The target is a lipoprotein from Pseudomonadota, possibly a single domain of the full protein. Its binding site is made mostly of loops and neighboring strands, which offer a mix of hydrophobic side chains, acidic groups and exposed backbone. The binder is a nanobody.

Target sequence: MKTFAFLAIVVGTSLASCTSGQTKGPIYSGEYFYNFENAIFTPDDKEEDWCLSGLSMQKAELPAKDASGPWGTSHVLVRGKLGPRGSFGGLGRCKHVLAVTEIIEITNMRGQGE

Starting nanobody: QVQLQESGGGLVQAGGSLRLSCAASGSLSEFDKVGWYRQAPGKQRELVAVIWNGKTIYADSVKGRFTISRDNAKNTVYLQMDSLRPEDTAVYYCNARDKEFPSLFYWGQGTQVTVSS

In silico complex, binder last:
Amino acid sequence: MKTFAFLAIVVGTSLASCTSGQTKGPIYSGEYFYNFENAIFTPDDKEEDWCLSGLSMQKAELPAKDASGPWGTSHVLVRGKLGPRGSFGGLGRCKHVLAVTEIIEITNMRGQGE
Amino acid sequence: QVQLQESGGGLVQAGGSLRLSCAASGSLSEFDKVGWYRQAPGKQRELVAVIWNGKTIYADSVKGRFTISRDNAKNTVYLQMDSLRPEDTAVYYCNARDKEFPSLFYWGQGTQVTVSS
Repeated sequence: MKTFAFLAIVVGTSLASCTSGQTKGPIYSGEYFYNFENAIFTPDDKEEDWCLSGLSMQKAELPAKDASGPWGTSHVLVRGKLGPRGSFGGLGRCKHVLAVTEIIEITNMRGQGE
Repeated sequence: QVQLQESGGGLVQAGGSLRLSCAASGSLSEFDKVGWYRQAPGKQRELVAVIWNGKTIYADSVKGRFTISRDNAKNTVYLQMDSLRPEDTAVYYCNARDKEFPSLFYWGQGTQVTVSS
């Protein structure tokens, strides 16, 4: 009991530090905008745009309702790796590329004209 | 690096038909959106047709006359253009979005369509 309690304390702290789930990377929240030529992420706490790589964003997109075409917005919570600041996308619109590894949450999906 | 190449443009009389092709150098399964745009001289580029999320969407000006389709075995996207009108005269561009890089869009070089009255 004495030595086993000793080991459990050490093992418990080591197990928490070794879980692969703890190495998945940072989480970002923001507005996702898409249309025929764009897919843009605007973080909630910044007035700048980021481009997206890594995963398909189709799950955060509504199907087209009419001939005015498939575009819209959603709010997304994603896990990813933020690349260095630069000039990316059309006309250098994006300040970073966010390499998405996981879409955690999608809310407030809105289509064109809403 | 994927490349898109349009073909099938040319001169056609009003009321005629053309079929445009867009050949991809890679697999079409790499794209989650493929479409056709056109640009007439002195005008902005406009959407013609797109396949997105398994649905086809057309500009109002071409509905009922144009049909977009894809052939995954041939890695080719098509635009069948029927009942052509002089106002359909433009350079037609193929475009596609990478499935796993949503902000990455590929464009072809364009093919000229000229509809004479």

All structures and outcomes described here are computed, and none has been measured. Residues are numbered sequentially along each chain, without an antibody numbering scheme.

In the starting model, CDR3 lies along target residues C51 to M57, CDR1 meets N35, S56 and Q58, and CDR2 faces the loop from Q58 to P70. The nanobody's framework helps cover target F36 and E37. Each candidate is made from the current lead, the best design so far, and compared with it.

The first candidate carries S103I in CDR3. Binder S103 rests against target C51 and hydrogen bonds to the backbone of A39 and L52. The mutation is strongly disfavored by the calculation, which finds no reliable placement for the nanobody. Isoleucine has no hydroxyl and needs more room, so it probably fits poorly where a small polar side chain meets the target backbone.

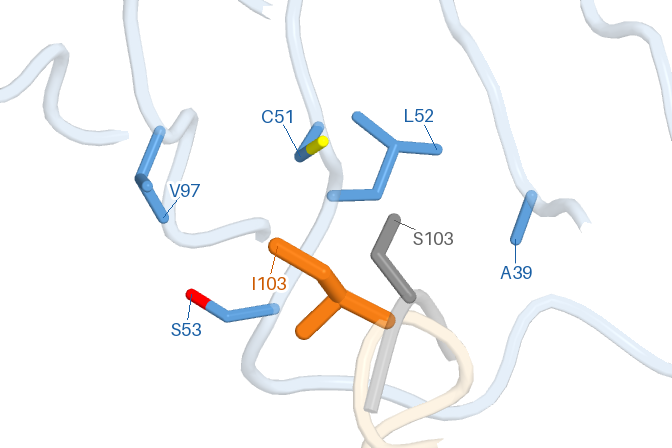
S103I near target A39, C51 and L52, with the old side chain in gray, the new one in orange and target residues in blue. Each close-up shows one of several predicted models, with close polar atoms joined by dashes; the text goes by what most predictions agree on, which may be fewer bonds.

F101T/P102F/S103V changes three consecutive CDR3 residues. Binder F101 touches target L52, S53 and V97, P102 nestles among L52, S53, L55, S56 and M57, and S103 makes the backbone bonds just described. The set is predicted to destabilize the complex greatly, and no dependable pose emerges. A lost aromatic ring, added bulk at 102 and a missing hydroxyl at 103 could each contribute.

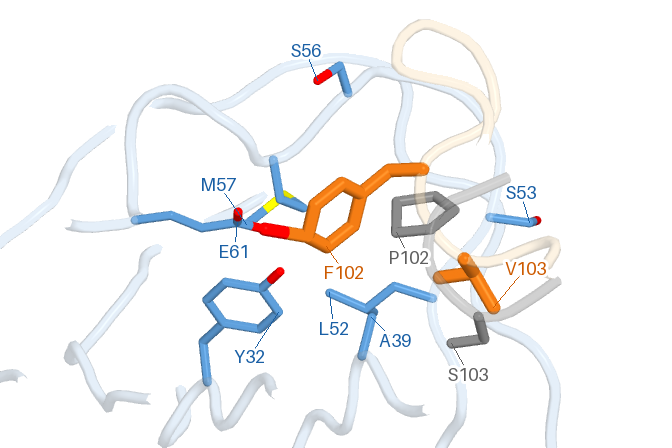
P102F and S103V beside target A39, L52, S53, S56 and M57.

Next comes I57L/F105Y. In the binder, CDR2 residue I57 touches target A64, while CDR3 residue F105 lies against target F36, E37 and N38. The calculation disfavors the pair. L57 reaches target A67 and P70 as well as A64, and Y105 keeps the ring's packing while hydrogen bonding to the backbone of target N35 and N38. Binder Y37 also gains a bond to the target F36 backbone. These added contacts do not explain the result, though the cost of burying polar groups may offset them.

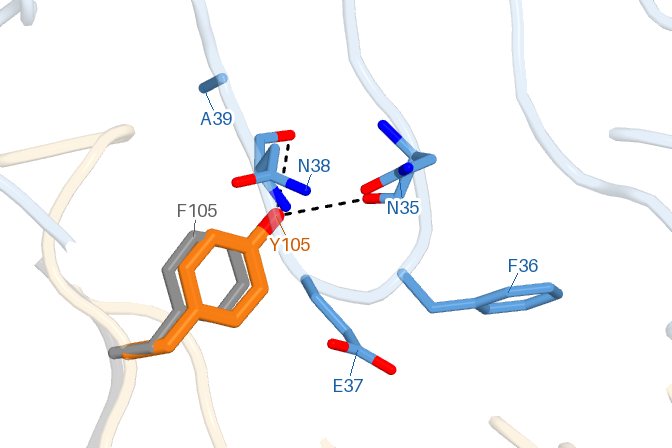
F105Y alongside target residues N35 to A39.

E30D/G54D/K99P places one mutation in each CDR. Binder E30 and G54 have no lasting contact with the target, whereas K99 makes a main-chain hydrogen bond with target S56. This candidate is heavily disfavored by the calculation, and its binding geometry is uncertain. Proline is a plausible cause, since it removes the amide hydrogen and restricts the loop's shape, but the loss of a flexible glycine in CDR2 could also matter.

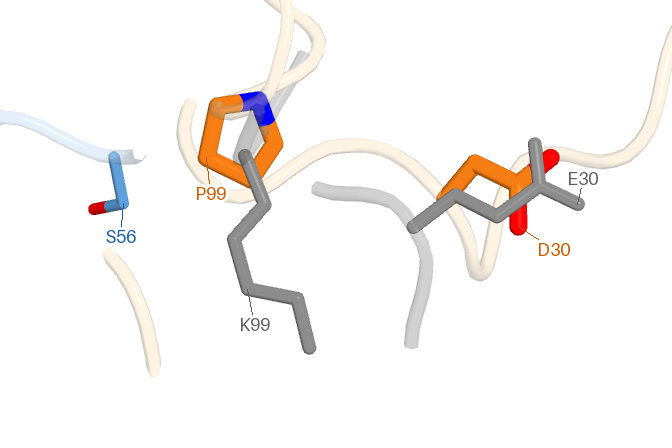
K99P and E30D, shown with target S56.

P102H alters only the CDR3 proline that sits among target L52, S53 and L55 to M57. A large destabilization of the complex is predicted, with no trustworthy pose. Histidine is larger and more polar, and it releases proline's constraint on the backbone. Together with the earlier candidate containing P102F, this suggests that the spot suits a compact residue that holds the loop in shape.

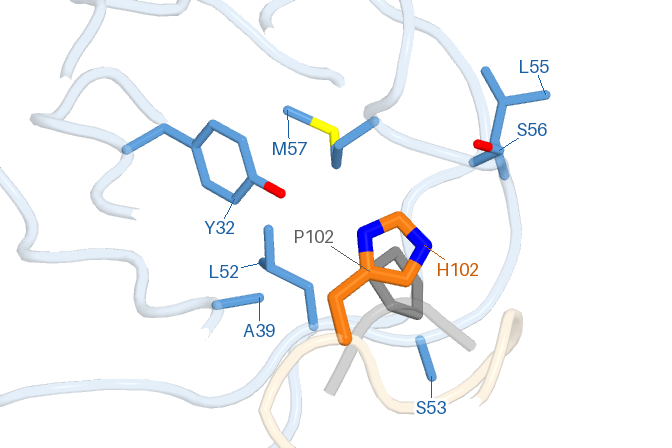
P102H among target L52, S53, L55, S56 and M57.

In CDR1, D32Q replaces an aspartate that hydrogen bonds to target S56 and meets Q58 through both packing and a backbone hydrogen bond. The calculation strongly disfavors it and cannot place the nanobody with confidence. Glutamine is longer and uncharged, so the short acidic side chain may be needed for the local bonding geometry or for the shape of CDR1 itself.

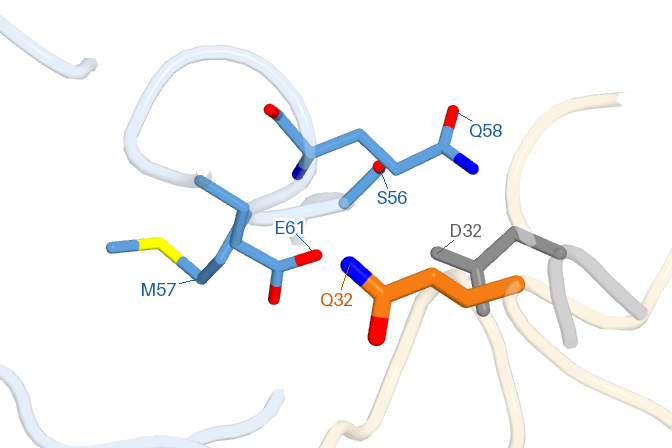
D32Q overlaid on the earlier design's pose, near target S56, M57, Q58 and E61.

N53R lengthens a CDR2 side chain that rests against target Q58. It is predicted to stabilize the complex, and this candidate replaces the starting design as the current lead. R53 keeps the Q58 contact, adds packing on target P63 and hydrogen bonds to the backbone of Q58 and E61. Neighboring binder W52 also gains contact with target L62. Arginine's reach and hydrogen bond donors probably suit the exposed carbonyls of this loop.

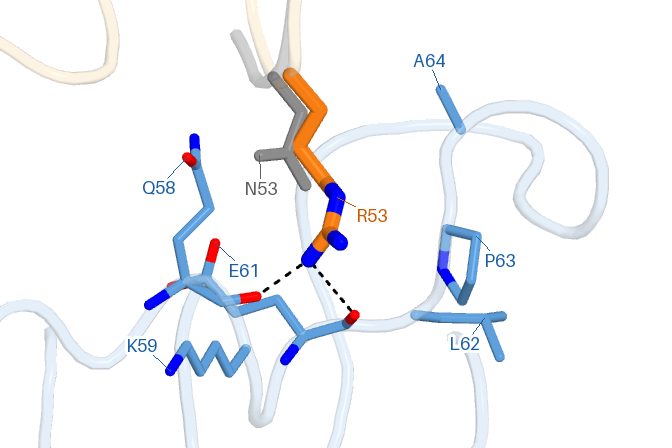
N53R beside target Q58, E61, L62 and P63.

On that background, D32G/R53Y/F105G changes a contact in each CDR. Binder D32 engages target S56 and Q58, R53 bonds to the backbone of Q58 and E61, and F105 covers F36 to N38. The combination is strongly disfavored by the calculation, leaving no credible interface to inspect. The glycines remove side chains and may loosen their loops, while tyrosine is unlikely to reproduce arginine's bonds. Their separate effects are unknown.

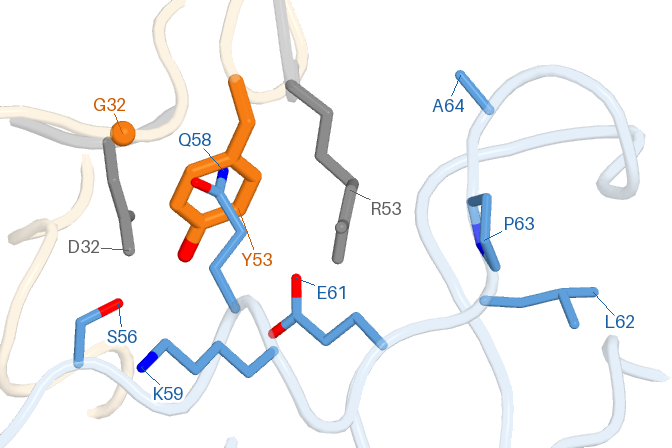
R53Y and D32G overlaid on the earlier design's pose, with target S56, Q58, E61 and P63.

K33Y/S103I pairs a CDR1 mutation with the isoleucine seen earlier. Binder K33 hydrogen bonds to the backbone of target N35, and S103 to that of A39 and L52. The pair is predicted to destabilize the complex severely, and the pose is unresolved. S103I had a similar effect alone in the starting design, so this says little about tyrosine at 33.

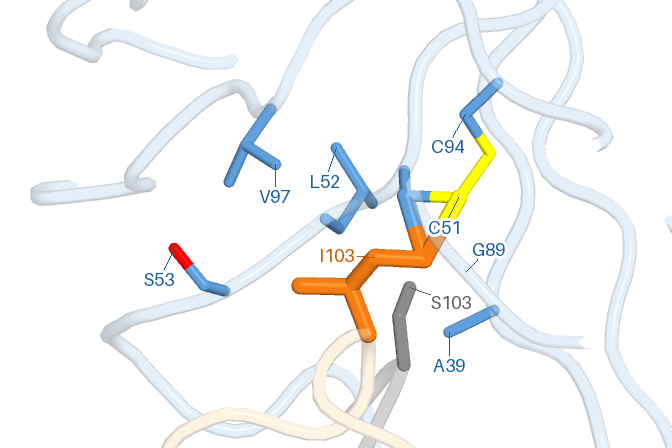
S103I with target A39, C51, L52 and S53.

The next candidate is I57V/F101V/F105Y. In the current lead, binder I57 touches target G69, F101 lies on L52 and S53, and F105 lies on F36 to N38. The calculation disfavors it by a wide margin and gives no firm docking arrangement. The valines may supply too little hydrophobic surface. F105Y has now appeared in two disfavored candidates, though in neither by itself.

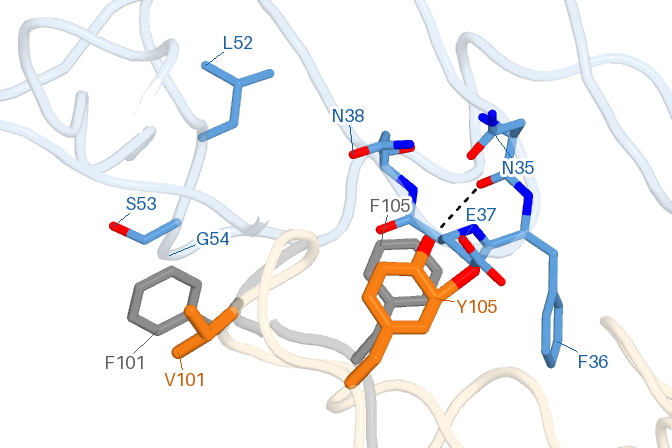
F105Y and F101V near target F36, E37, N38, L52 and S53.

R53G/K55N/R97H replaces three basic binder residues. In CDR2, R53 bonds to the target's Q58 and E61 backbone and K55 touches A64, while R97 in CDR3 forms a salt bridge with target E61. The predicted result is a much less stable complex, without a well-defined pose. Histidine is shorter than arginine and mostly neutral, so weakening the salt bridge while removing the nearby R53 bonds is one likely explanation.

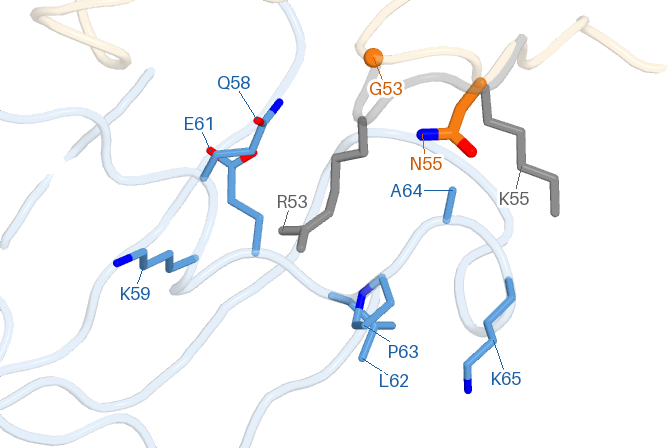
R53G and K55N overlaid on the earlier design's pose, by target Q58, E61, P63 and A64.

D32S/I57F/N95L follows. Binder D32 bonds with target S56 and Q58, I57 contacts G69, and N95 at the base of CDR3 only grazes F36. This set is strongly disfavored by the calculation, and the nanobody's position is left in doubt. Losing the aspartate would fit the D32Q result, but the other mutations cannot be ruled out as causes.

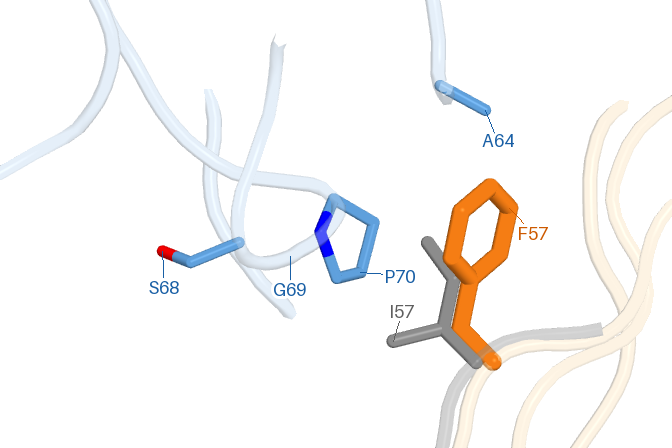
I57F overlaid on the earlier design's pose, near target A64, S68, G69 and P70.

K33R/E100D/F101M keeps the broad chemical character of each residue. Binder K33 bonds to the target N35 backbone, E100 pairs its main chain with that of G54, and F101 sits against L52 and S53. The mutations are predicted to destabilize the complex greatly. R33 bonds to the backbone of target N35 and F36 and touches P70, while binder V50 loses its P70 contact. D100 pairs with target G54 and L55, and M101 keeps S53 but loses L52. The lost hydrophobic packing may outweigh the added hydrogen bonds.

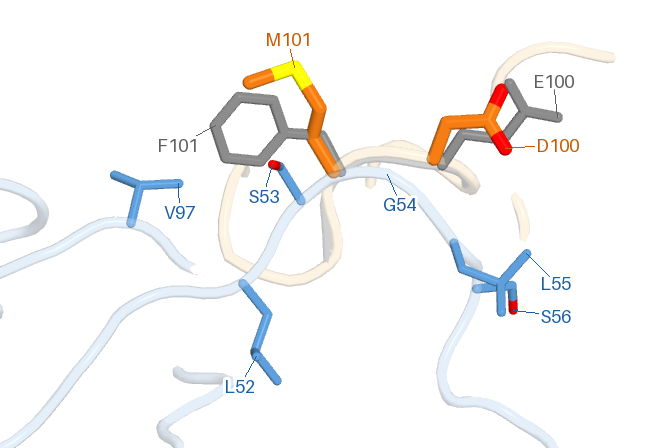
E100D and F101M along target L52, S53, G54 and L55.

L104G removes a CDR3 side chain that has no persistent contact with the target. The calculation strongly disfavors the change and yields no convincing bound arrangement. Target contacts do not account for this. The leucine may support the loop from within the nanobody, or glycine may make the backbone between binder S103 and F105 too flexible.

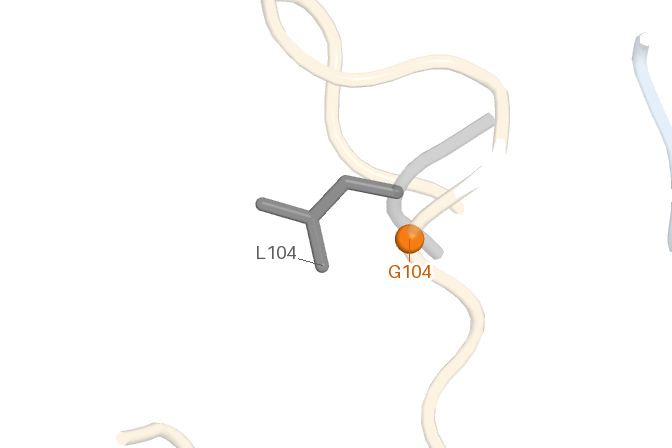
L104G in the binder, with no target residue near enough to be drawn.

W52Y/R53N/I57W reworks CDR2 and restores the original residue at 53. Binder W52 hydrogen bonds to target E61 and lies against E61 to A64, A67 and P70. R53 bonds to the Q58 and E61 backbone, and I57 touches G69. The candidate is favored by the calculation and becomes the current lead.

Y52 retains the bond to target E61 and contacts Q58 and A64, N53 only brushes Q58, and W57 lies on G69 while bonding to the D66 backbone. Binder K33 gains a salt bridge with target E61 and packing on F36. Binder D32 trades its earlier hydrogen bonds for a new one to target Q58, and K99 loses its bond with S56. Moving the largest ring from 52 to 57 may seat CDR2 better against this loop, although no single mutation can be credited.

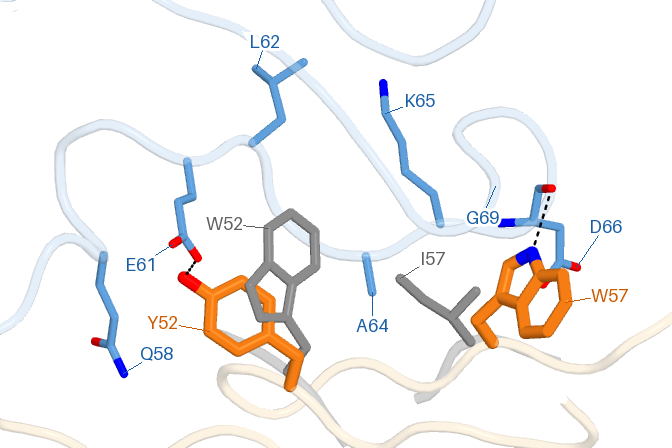
W52Y and I57W against target Q58, E61, A64, D66 and G69.

K55G/T56I changes adjacent CDR2 residues. Binder K55 rests on target A64, and T56 makes no consistent target contact. The pair is predicted to stabilize the complex and is carried forward. G55 scarcely reaches A64 and I56 still lacks a steady partner, but binder Y52 now touches target G69 and bonds to its backbone, and N53 settles against Q58. Binder D32 loses its contacts with target Q58, and K33 its bond to N35. The benefit is probably indirect, perhaps from a change in the CDR2 turn that repositions its neighbors.

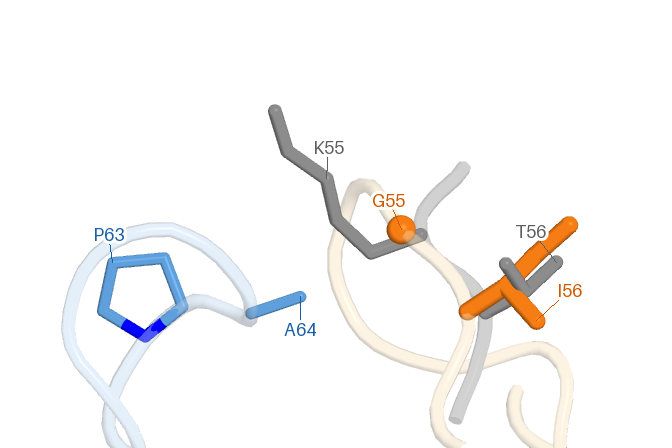
K55G and T56I near target P63 and A64.

That candidate is the best design overall and is strongly favored by the calculation over the start. It differs by W52Y/K55G/T56I/I57W, all in CDR2, and its interface is predicted with confidence.

Final nanobody: QVQLQESGGGLVQAGGSLRLSCAASGSLSEFDKVGWYRQAPGKQRELVAVIYNGGIWYADSVKGRFTISRDNAKNTVYLQMDSLRPEDTAVYYCNARDKEFPSLFYWGQGTQVTVSS

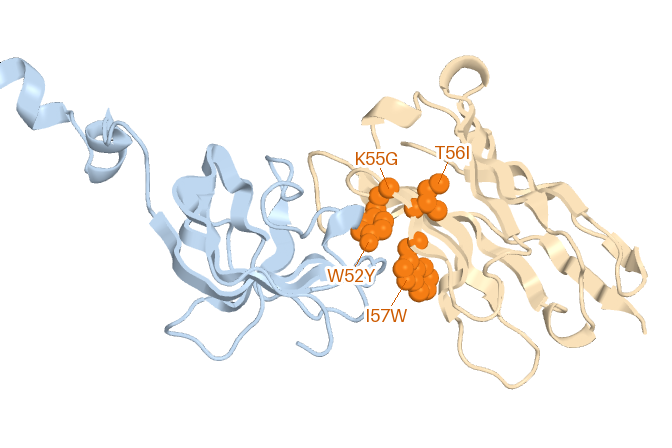
The whole final complex, with the target in pale blue, the binder in pale orange and side chains that differ from the start as orange spheres.

Against this target, the predictions favor a CDR3 that follows the target backbone closely. Binder E100 pairs its main chain with target G54 and L55, aromatic F101 covers L52 and S53, and compact P102 fits against L52, L55 and M57. Small, polar S103 bonds to the backbone of target A39 and L52. Target F36 calls for a largely hydrophobic surround, supplied by binder Y37, L47, V50 and F105, with W107 against neighboring E37. Target E61 is matched by positive charges at binder 33 and 97.

CDR2 offers the most room for change. The favored combination has tyrosine at 52 and tryptophan at 57 against the target loop around G69 and P70, with glycine and isoleucine at 55 and 56. Position 53 suits a hydrogen bond donor that reaches the target backbone near E61, as arginine does in an earlier lead and asparagine does in the final model.

The clearest things to avoid are isoleucine at binder 103, histidine at 102, glycine at 104 and glutamine at 32, each strongly disfavored alone, although D32 no longer makes steady target contact in the final model. Combined mutations give weaker grounds for keeping both F101 and F105 and avoiding proline at 99. Overall, the predictions favor preserving the shape and close fit of CDR3 while adjusting CDR2, and extra hydrogen bonds alone are no assurance of a better design.